Reshaping an antibody interface against a cyanobacterial sugar fermentation stimulation protein

An aspartate stands out at this binding site, carrying a negative charge in a loop beside a proline and a largely nonpolar stretch of helix. It belongs to a sugar fermentation stimulation protein C-terminal domain-containing protein from Cyanophyceae, and the binder is an antibody Fv. All structures and outcomes here are computed predictions, plausible but untested by experiment.

Target sequence, possibly one domain of the protein: MAYGTNKRSRIDLLLTPSAQNPDQRPIYLEVKNTTWTDGSTALFPDTVTERGQKHLIELMGVLPDARAVLVPCLSRPDVTAFAPGDSADPRYGELFRQATNSGVEVLPCCFSFSADAVHWQGTRLVHLD

Starting antibody: VH: EVQLLESGGGVVQPGGSLRLSCAASGFDFDLYFMNWVRQAPGRGLEWVSAILPIGGKTYYADSVKGRFTISRDNSKNTLYLQMNSLRAEDTAVYYCAKLFTLLNLLFQSNVNAYWGQGTLVTVSS VL: DIVMTQSPLSLPVTPGEPASISCRSSQSLYRINGRNLLDWYLQKPGQSPQLLIYLASNRASGVPDRFSGSGSGTDFTLKISRVEAEDVGVYYCMQWLQSPRTFGQGTRLEIK

The predicted pose of the binder on its target:
């Protein structure tokens, strides 16, 4: 599902929570590939990204009536955390912090890859400093 | 300048239908949760319905569920309310509203909410 | 549904005197990070509602500093330090923690 007319996020999913979840709001989910690392921290973006900035604004726009979730995809199992790429896009970094403070959930998900499979490796932390 | 202009109100018999429109300008309409709020003569404000900026997810007050349908056309910056099976208790001024949201905090100047002038719906025999 | 209860419902005030309006919610409006999803509106005679206070305590753009909001959780207060003639109208609190959004019954402020 795309949100925003004629200005397009490429990845968005609308999820229904399980019946057992006490929070029954619909879930808007945005996936981002991480683009670089600094030590053991995966980062996004690696350059100024006006579209990425717009995605954060759009996620905040469904709150509080829906859940908004950002999923940074981490492709290295040795990464311990995700952070916004402040040095590459300071505006994105500011918006990221405003989004998390407003209730956008961030769930860094780690995968490893082999020639014929993708392996789930759990979640990682979010660093904001 | 933010403007909201409602139209489509009028007099209708019980069981009848009306479609309200709200023309929006002065802001990026497709980013914002949009609302209908009504006020019966001499009474307080009652939230009626809202629609998320994307995805078509809609919300309704129990008093109108199954009878009213909210929709939006982001390419035309227009909000709609289709009102079917109208009852006497639906008589009210209907407002289109851009209520305060957390997005407003990103724009540190001009933090406000915006309401149209309202359009009167009268349901009587 | 979250029920919003205002008191008083009628508030006659002498110009220049303070006024205070209470709003109580049937459940906490407190969200993570200390925010209360409660706004105050004024509807002047013959006009559409206008935002006065957002997130319990912040004045909207253009609202005079004689208006202030306070409270947290379930109990909220709007104060006017010195009522002026232009403050006449009906004051509403509104929660937006969840749908349906709900308003208080309104407090009619009048000059006596």
């Amino acid at each position: 599902m795309a949100y925003g007319t004629n200005k397009r996020s490429r990845i968005d999913l609308l999820l229904t929570p399980s019946a057992q979840n006490p929070d029954q709001r619909p879930i808007y989910l945005e996936v981002k590939n991480t683009t670089w690392t600094d030590g053991s921290t995966a980062l996004f973006p690696d350059t100024v990204t006006e579209r990425g900035q717009k995605h954060l604004i759009e996620l905040m726009g469904v709150l509080p009536d829906a859940r908004a979730v950002l999923v940074p995809c981490l492709s290295r199992p040795d990464v311990t955390a995700f952070a916004p790429g402040d040095s590459a896009d300071p505006r994105y970094g500011e918006l990221f912090r405003q989004a998390t403070n407003s209730g956008v959930e961030v769930l860094p998900c780690c995968f490893s890859f082999s020639a014929d499979a993708v392996h789930w490796q759990g979640t990682r932390l979010v660093h904001l400093d | 300048e933010v403007q909201l202009l409602e139209s489509g109100g009028g007099v209708v018999q019980p069981g009848g239908s009306l479609r309200l429109s709200c023309a929006a300008s002065g802001f990026d309409f497709d980013l914002y949760f949009m609302n209908w709020v009504r006020q019966a003569p001499g009474r307080g404000l009652e939230w009626v319905s809202a629609i998320l900026p994307i995805g078509g997810k809609t919300y309704y007050a129990d008093s109108v569920k199954g009878r009213f349908t909210i929709s939006r056309d982001n390419s035309k910056n227009t909000l709609y309310l289709q009102m079917n099976s109208l009852r006497a208790e639906d008589t009210a001024v209907y407002y289109c509203a851009k209520l305060f949201t957390l997005l407003n905090l990103l724009f540190q100047s001009n933090v406000n909410a915006y309401w149209g002038q309202g359009t009167l719906v009268t349901v009587s025999s | 549904d979250i029920v919003m209860t205002q008191s008083p419902l009628s508030l006659p005030v002498t110009p220049g005197e303070p006024a205070s309006i209470s709003c109580r919610s049937s459940q906490s409006l407190y969200r993570i990070n200390g925010r209360n999803l409660l706004d105050w509106y004024l509807q002047k005679p013959g006009q559409s509602p206008q935002l006065l206070i957002y997130l319990a305590s912040n004045r909207a753009s253009g609202v005079p500093d004689r208006f202030s909001g306070s409270g947290s959780g379930t109990d909220f207060t709007l104060k006017i330090s010195r009522v002026e003639a232009e403050d006449v109208g009906v004051y509403y609190c509104m929660q937006w923690l969840q749908s349906p959004r709900t308003f208080g019954q309104g407090t009619r402020l009048e000059i006596k």

Heavy-chain residues take the prefix H:, light-chain residues take L:, and target residues have no prefix. Numbering is sequential along each chain and follows no antibody scheme.

At the start, D65 forms a salt bridge with L:R101, while its neighbor P64 rests against L:L37 and L:W96. CDR-H2 covers Y28, the leucines of CDR-H3 lie across the helices bearing I57 and L95, and CDR-L1 hydrogen-bonds to N101. Each mutant is made from and compared with the current lead, initially this starting antibody.

The first mutant carries L:R31->Y in CDR-L1, and predicted affinity rises. The arginine sits near another positive charge, R25. Tyrosine removes that pairing, lies against P64 and S102, and hydrogen-bonds to the S102 backbone. Elsewhere H:L102 gains contact with L63, although L:N33 loses its hydrogen bonds to N101. Relief of repulsion and the fit of the ring probably both contribute. This mutant becomes the current lead.

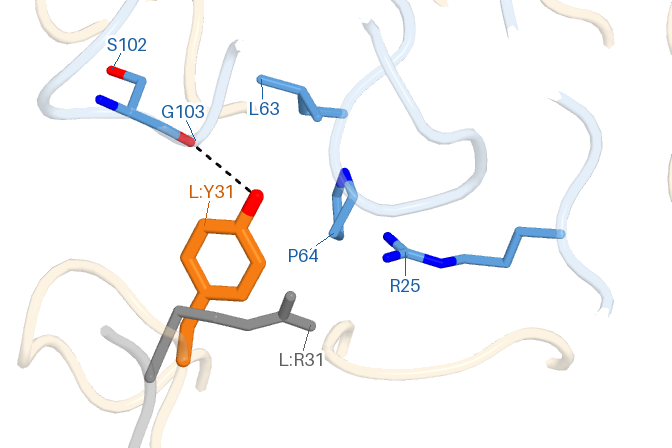
L:R31->Y, with the old side chain in gray, the new one in orange, and target residues including R25, P64 and S102 in blue. The close-ups each come from a single predicted structure, whose polar contacts are dashed; the description keeps to bonds found in a majority of the models.

With H:L103->P in CDR-H3, the antibody is a poorer predicted binder. Leucine spans I57, M60 and G61 along a target helix, whereas proline no longer reaches I57. New contacts appear nearby, including a salt bridge from H:D30 to K54 and a contact between H:L106 and I57, but they do not make up the difference. Proline's short reach and constrained backbone may both be unsuitable, and the leucine stays.

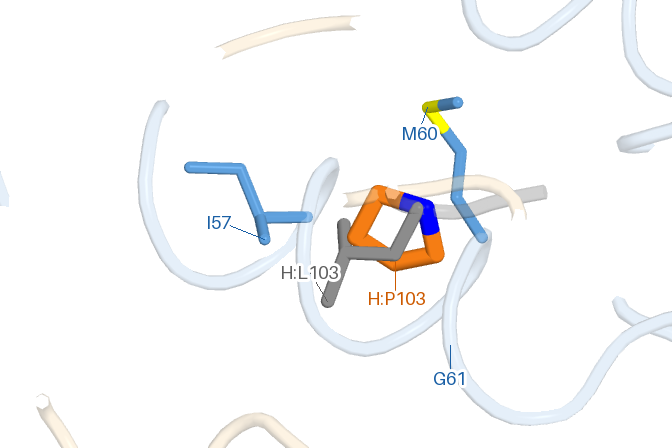
H:L103->P beside target residues I57, M60 and G61.

One position earlier, H:L102->D makes predicted affinity fall sharply. The leucine rests on L63, while the aspartate finds no lasting partner. H:L103 trades I57 for L63 and S102, H:L106 loses L95, and H:N104 gains a hydrogen bond to the Q98 backbone. A carboxylate is costly to strip of water, so placing one beside a nonpolar surface plausibly disturbs how the whole loop sits. The substitution is discarded.

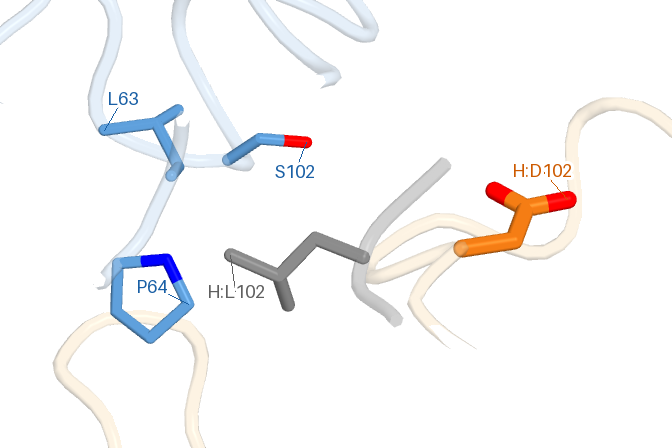
H:L102->D with target residues L63, P64 and S102.

Back in CDR-L1, L:Y31->T gives a far poorer predicted binder. Threonine retains a hydroxyl but is probably too short to reproduce tyrosine's contact with P64 and its bond to the S102 backbone. This mutant cannot be placed reliably on the target, so its own contacts are unknown and the explanation is tentative. The current lead keeps L:Y31.

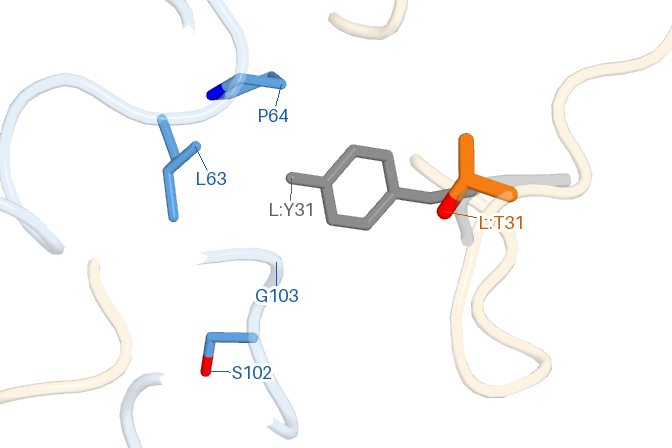
L:Y31->T laid onto the earlier design's pose, near target residues L63, P64, S102 and G103.

The next mutant combines H:D30->L in CDR-H1 with H:F107->V in CDR-H3, and predicted affinity is essentially unchanged. H:D30 only grazes K7 and R8, and its replacement makes no persistent contact. Neither side chain at H:107 engages the target steadily. H:I54 loses I11 and V62 with no evident net cost. Both substituted positions appear peripheral, and the pair is not carried forward.

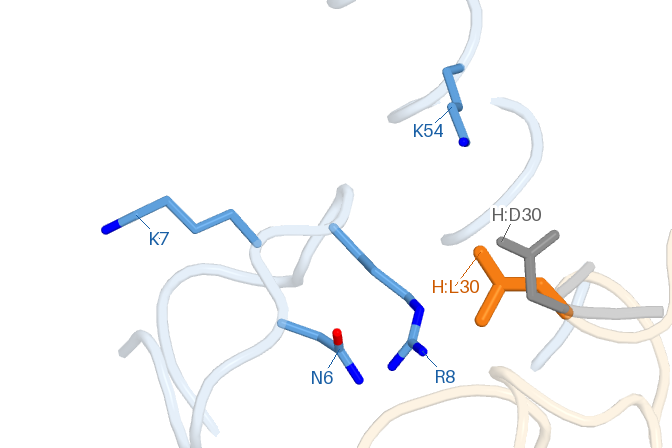
H:D30->L near target residues K7, R8 and K54.

When H:L52->G in CDR-H2 accompanies H:L106->F in CDR-H3, predicted affinity falls steeply. H:L52 fits against Y28 and V62, but glycine, lacking a side chain, only skims Y28. Phenylalanine at H:106 keeps M60 and Q98 and loses L95. H:F33 and H:P53 pick up V62 as H:I54 leaves it, and H:Y59 no longer leans on D65. A gap at H:52, an awkward ring at H:106, or both could be responsible. Neither substitution is kept.

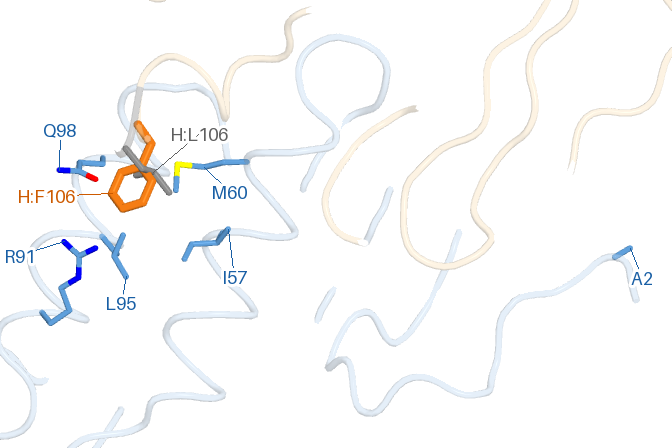
H:L106->F among target residues including M60, L95 and Q98.

The single substitution H:L106->H yields a poorer predicted binder. Histidine hydrogen-bonds to Q98 but gives up leucine's close fit against M60, L95 and Q98, and H:I54 loses I11. An interface hydrogen bond must compete with water, and this one seems not to repay the lost nonpolar contact. The current lead stands.

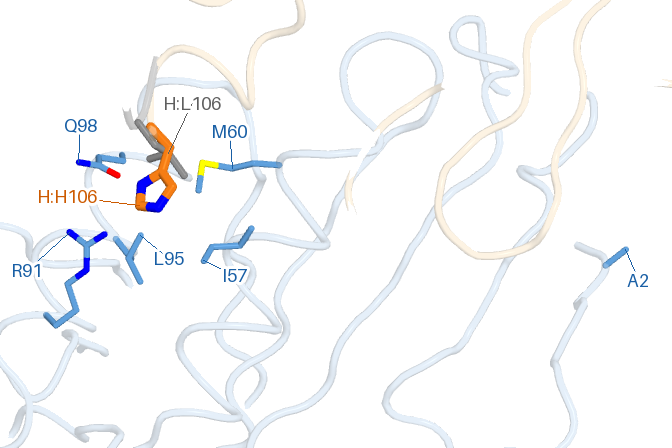
H:L106->H with target residues including I57, M60, L95 and Q98.

In CDR-L3, L:L97->A leaves predicted affinity about level. Leucine merely brushes P64 and alanine has no stable contact, so there is apparently little to lose. CDR-L1 gains a contact from L:I32 to S102 and hydrogen bonds from L:N33 and L:R35 to the N101 backbone, without a clear benefit. The alanine is not adopted.

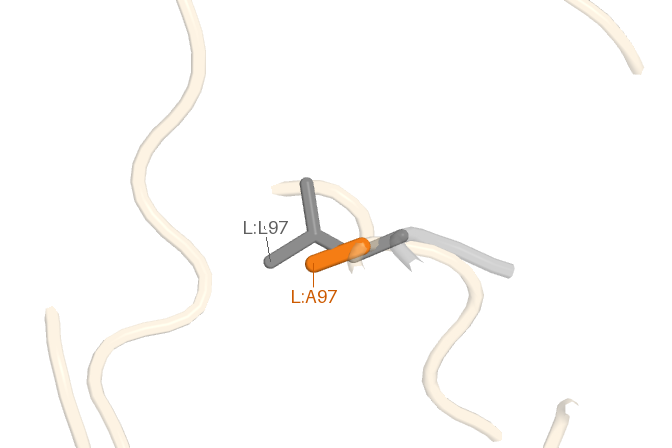
L:L97->A, with no target residue close enough to be drawn.

With H:L106->K, predicted affinity falls. Lysine still lies along Q98 but loses M60 and L95. Over in CDR-H2, H:I54 also loses its contact and backbone hydrogen bond with Y28. Together with the histidine mutant, this suggests that the patch formed by M60 and L95 prefers a nonpolar partner to a polar or charged one. H:L106 is retained.

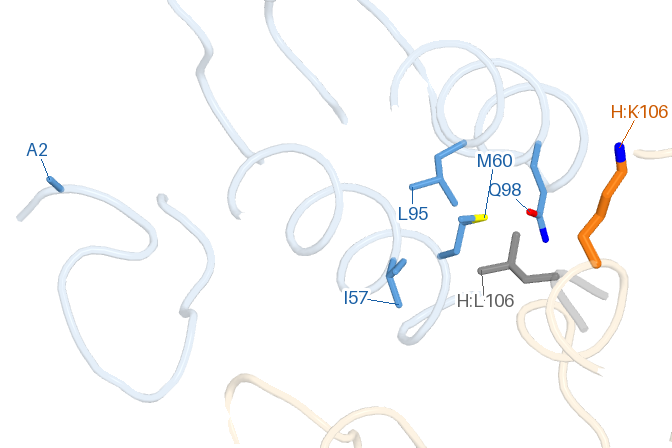
H:L106->K beside target residues including M60, L95 and Q98.

The mutant carrying L:I32->F in CDR-L1 is about as good a predicted binder as the current lead. The larger ring keeps isoleucine's contact with G103 and adds N101, to which L:N33 and L:R35 now hydrogen-bond. Meanwhile L:Y31 loses its bond to the S102 backbone, and H:K57 leaves P26. Gains and losses may simply cancel, and the isoleucine remains.

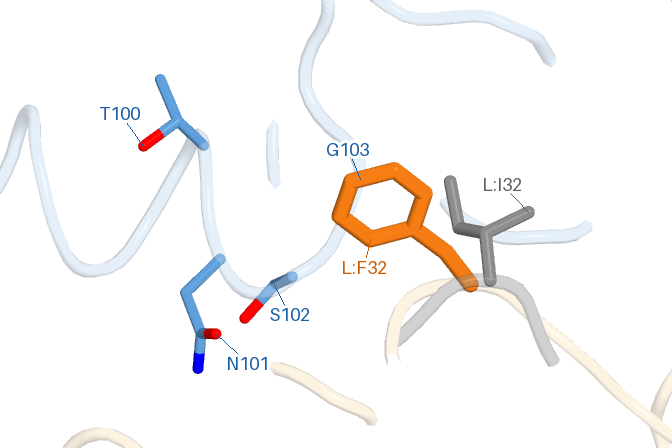
L:I32->F next to target residues T100, N101, S102 and G103.

Together, H:G55->M in CDR-H2 and H:L102->N in CDR-H3 give a poorer predicted binder. Glycine hardly reaches L14 and Y28, while methionine covers both, along with I11 and L13. Asparagine meets G61 instead of leucine's partner L63, and the antibody shifts on the target. H:L103 exchanges I57 for L63 and S102, as it does with H:L102->D, and H:L106 loses M60. That resemblance points to the polar side chain at H:102, though the effects of the two substitutions cannot be separated. Both are dropped.

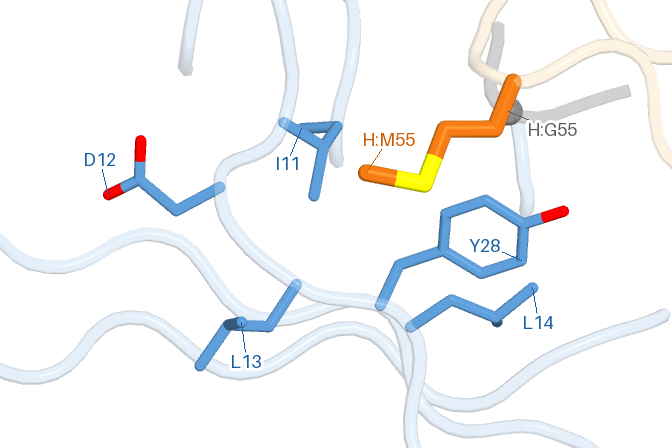
H:G55->M beside target residues including I11, L13, L14 and Y28.

Pairing H:K57->V in CDR-H2 with L:N33->Q in CDR-L1 produces a better predicted binder. Where lysine touches P26, valine settles against L14 and Y28, strand residues whose nonpolar surfaces should suit its branched side chain. Glutamine, a methylene longer than asparagine, turns a glancing contact with N101 into a firm one. H:L102 also gains S102 and L:R35 bonds to the N101 backbone, while H:I54 loses V62. Either substitution or both could account for the gain, and both pass into the new current lead.

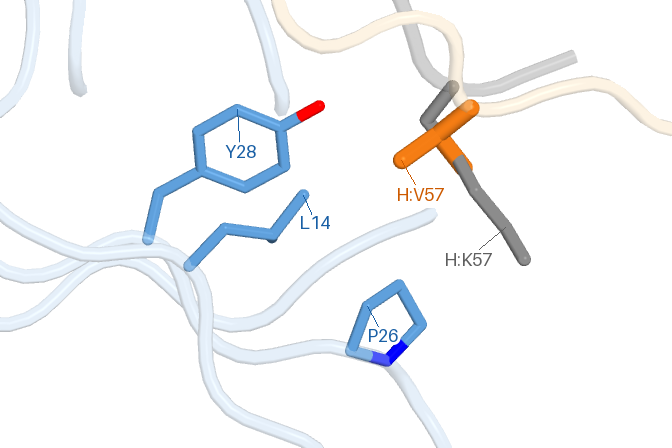
H:K57->V with target residues L14, P26 and Y28.

After H:F33->L in CDR-H1, predicted affinity rises. Both side chains rest against D65, and the one new contact is elsewhere, between H:L106 and I57. The smaller leucine may let the neighboring loops settle more comfortably, but the contacts alone do not explain the gain. This mutant becomes the current lead.

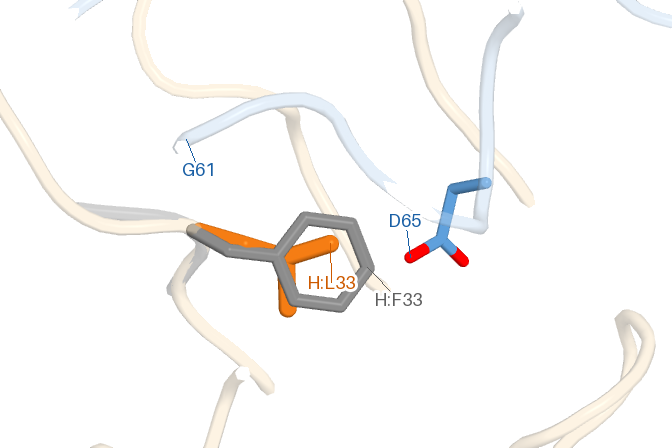
H:F33->L near target residues G61 and D65.

In the same loop, H:L31->D leaves predicted affinity roughly steady. Aspartate keeps leucine's contact with I57 and adds a salt bridge to K54, while H:L103 loses G61 and H:L106 loses I57. Those losses and the cost of dehydrating the charges may offset the new pairing. The substitution is not taken up.

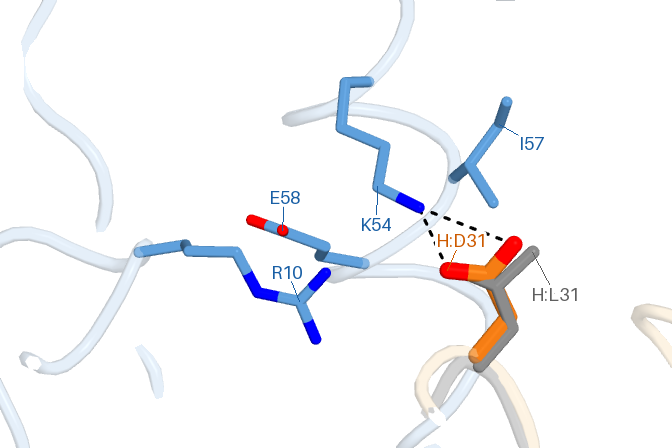
H:L31->D with target residues R10, K54, I57 and E58.

The best design overall carries L:R31->Y, H:K57->V, L:N33->Q and H:F33->L. It is a far better predicted binder than the starting antibody, and its interface is modelled with confidence.

Final antibody: VH: EVQLLESGGGVVQPGGSLRLSCAASGFDFDLYLMNWVRQAPGRGLEWVSAILPIGGVTYYADSVKGRFTISRDNSKNTLYLQMNSLRAEDTAVYYCAKLFTLLNLLFQSNVNAYWGQGTLVTVSS VL: DIVMTQSPLSLPVTPGEPASISCRSSQSLYYIQGRNLLDWYLQKPGQSPQLLIYLASNRASGVPDRFSGSGSGTDFTLKISRVEAEDVGVYYCMQWLQSPRTFGQGTRLEIK

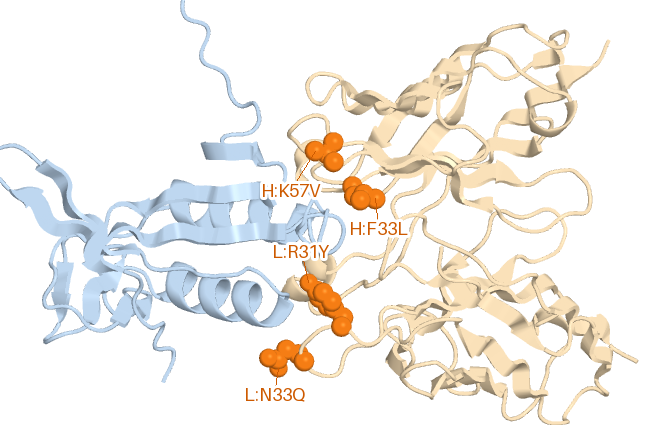
The final complex, with the target in pale blue, the binder in pale orange and the side chains that differ from the start as orange spheres.

Against this target, the predictions favor leucine-like nonpolar side chains at H:102, H:103 and H:106, covering L63 and the helical surface of I57, M60, G61 and L95. They favor tyrosine at L:31, where it reaches both P64 and the S102 backbone, and leucine over phenylalanine at H:33. Aliphatic side chains at H:52 and H:57 appear to suit the surface around Y28, and glutamine at L:33 appears to suit N101, though these rest on paired substitutions. H:I54 on Y28, L:R101 and H:Y59 on D65, and L:L37 and L:W96 on P64 are present in both the starting and final interfaces, but are never varied.

The predictions argue against polar or charged side chains at H:102 and H:106, proline at H:103, arginine or threonine at L:31, and glycine at H:52 combined with phenylalanine at H:106. The substitutions tried at H:30, H:31, H:107, L:32 and L:97 make little difference. Overall, they favor keeping the nonpolar fit of CDR-H3 intact over trading it for an extra hydrogen bond or salt bridge.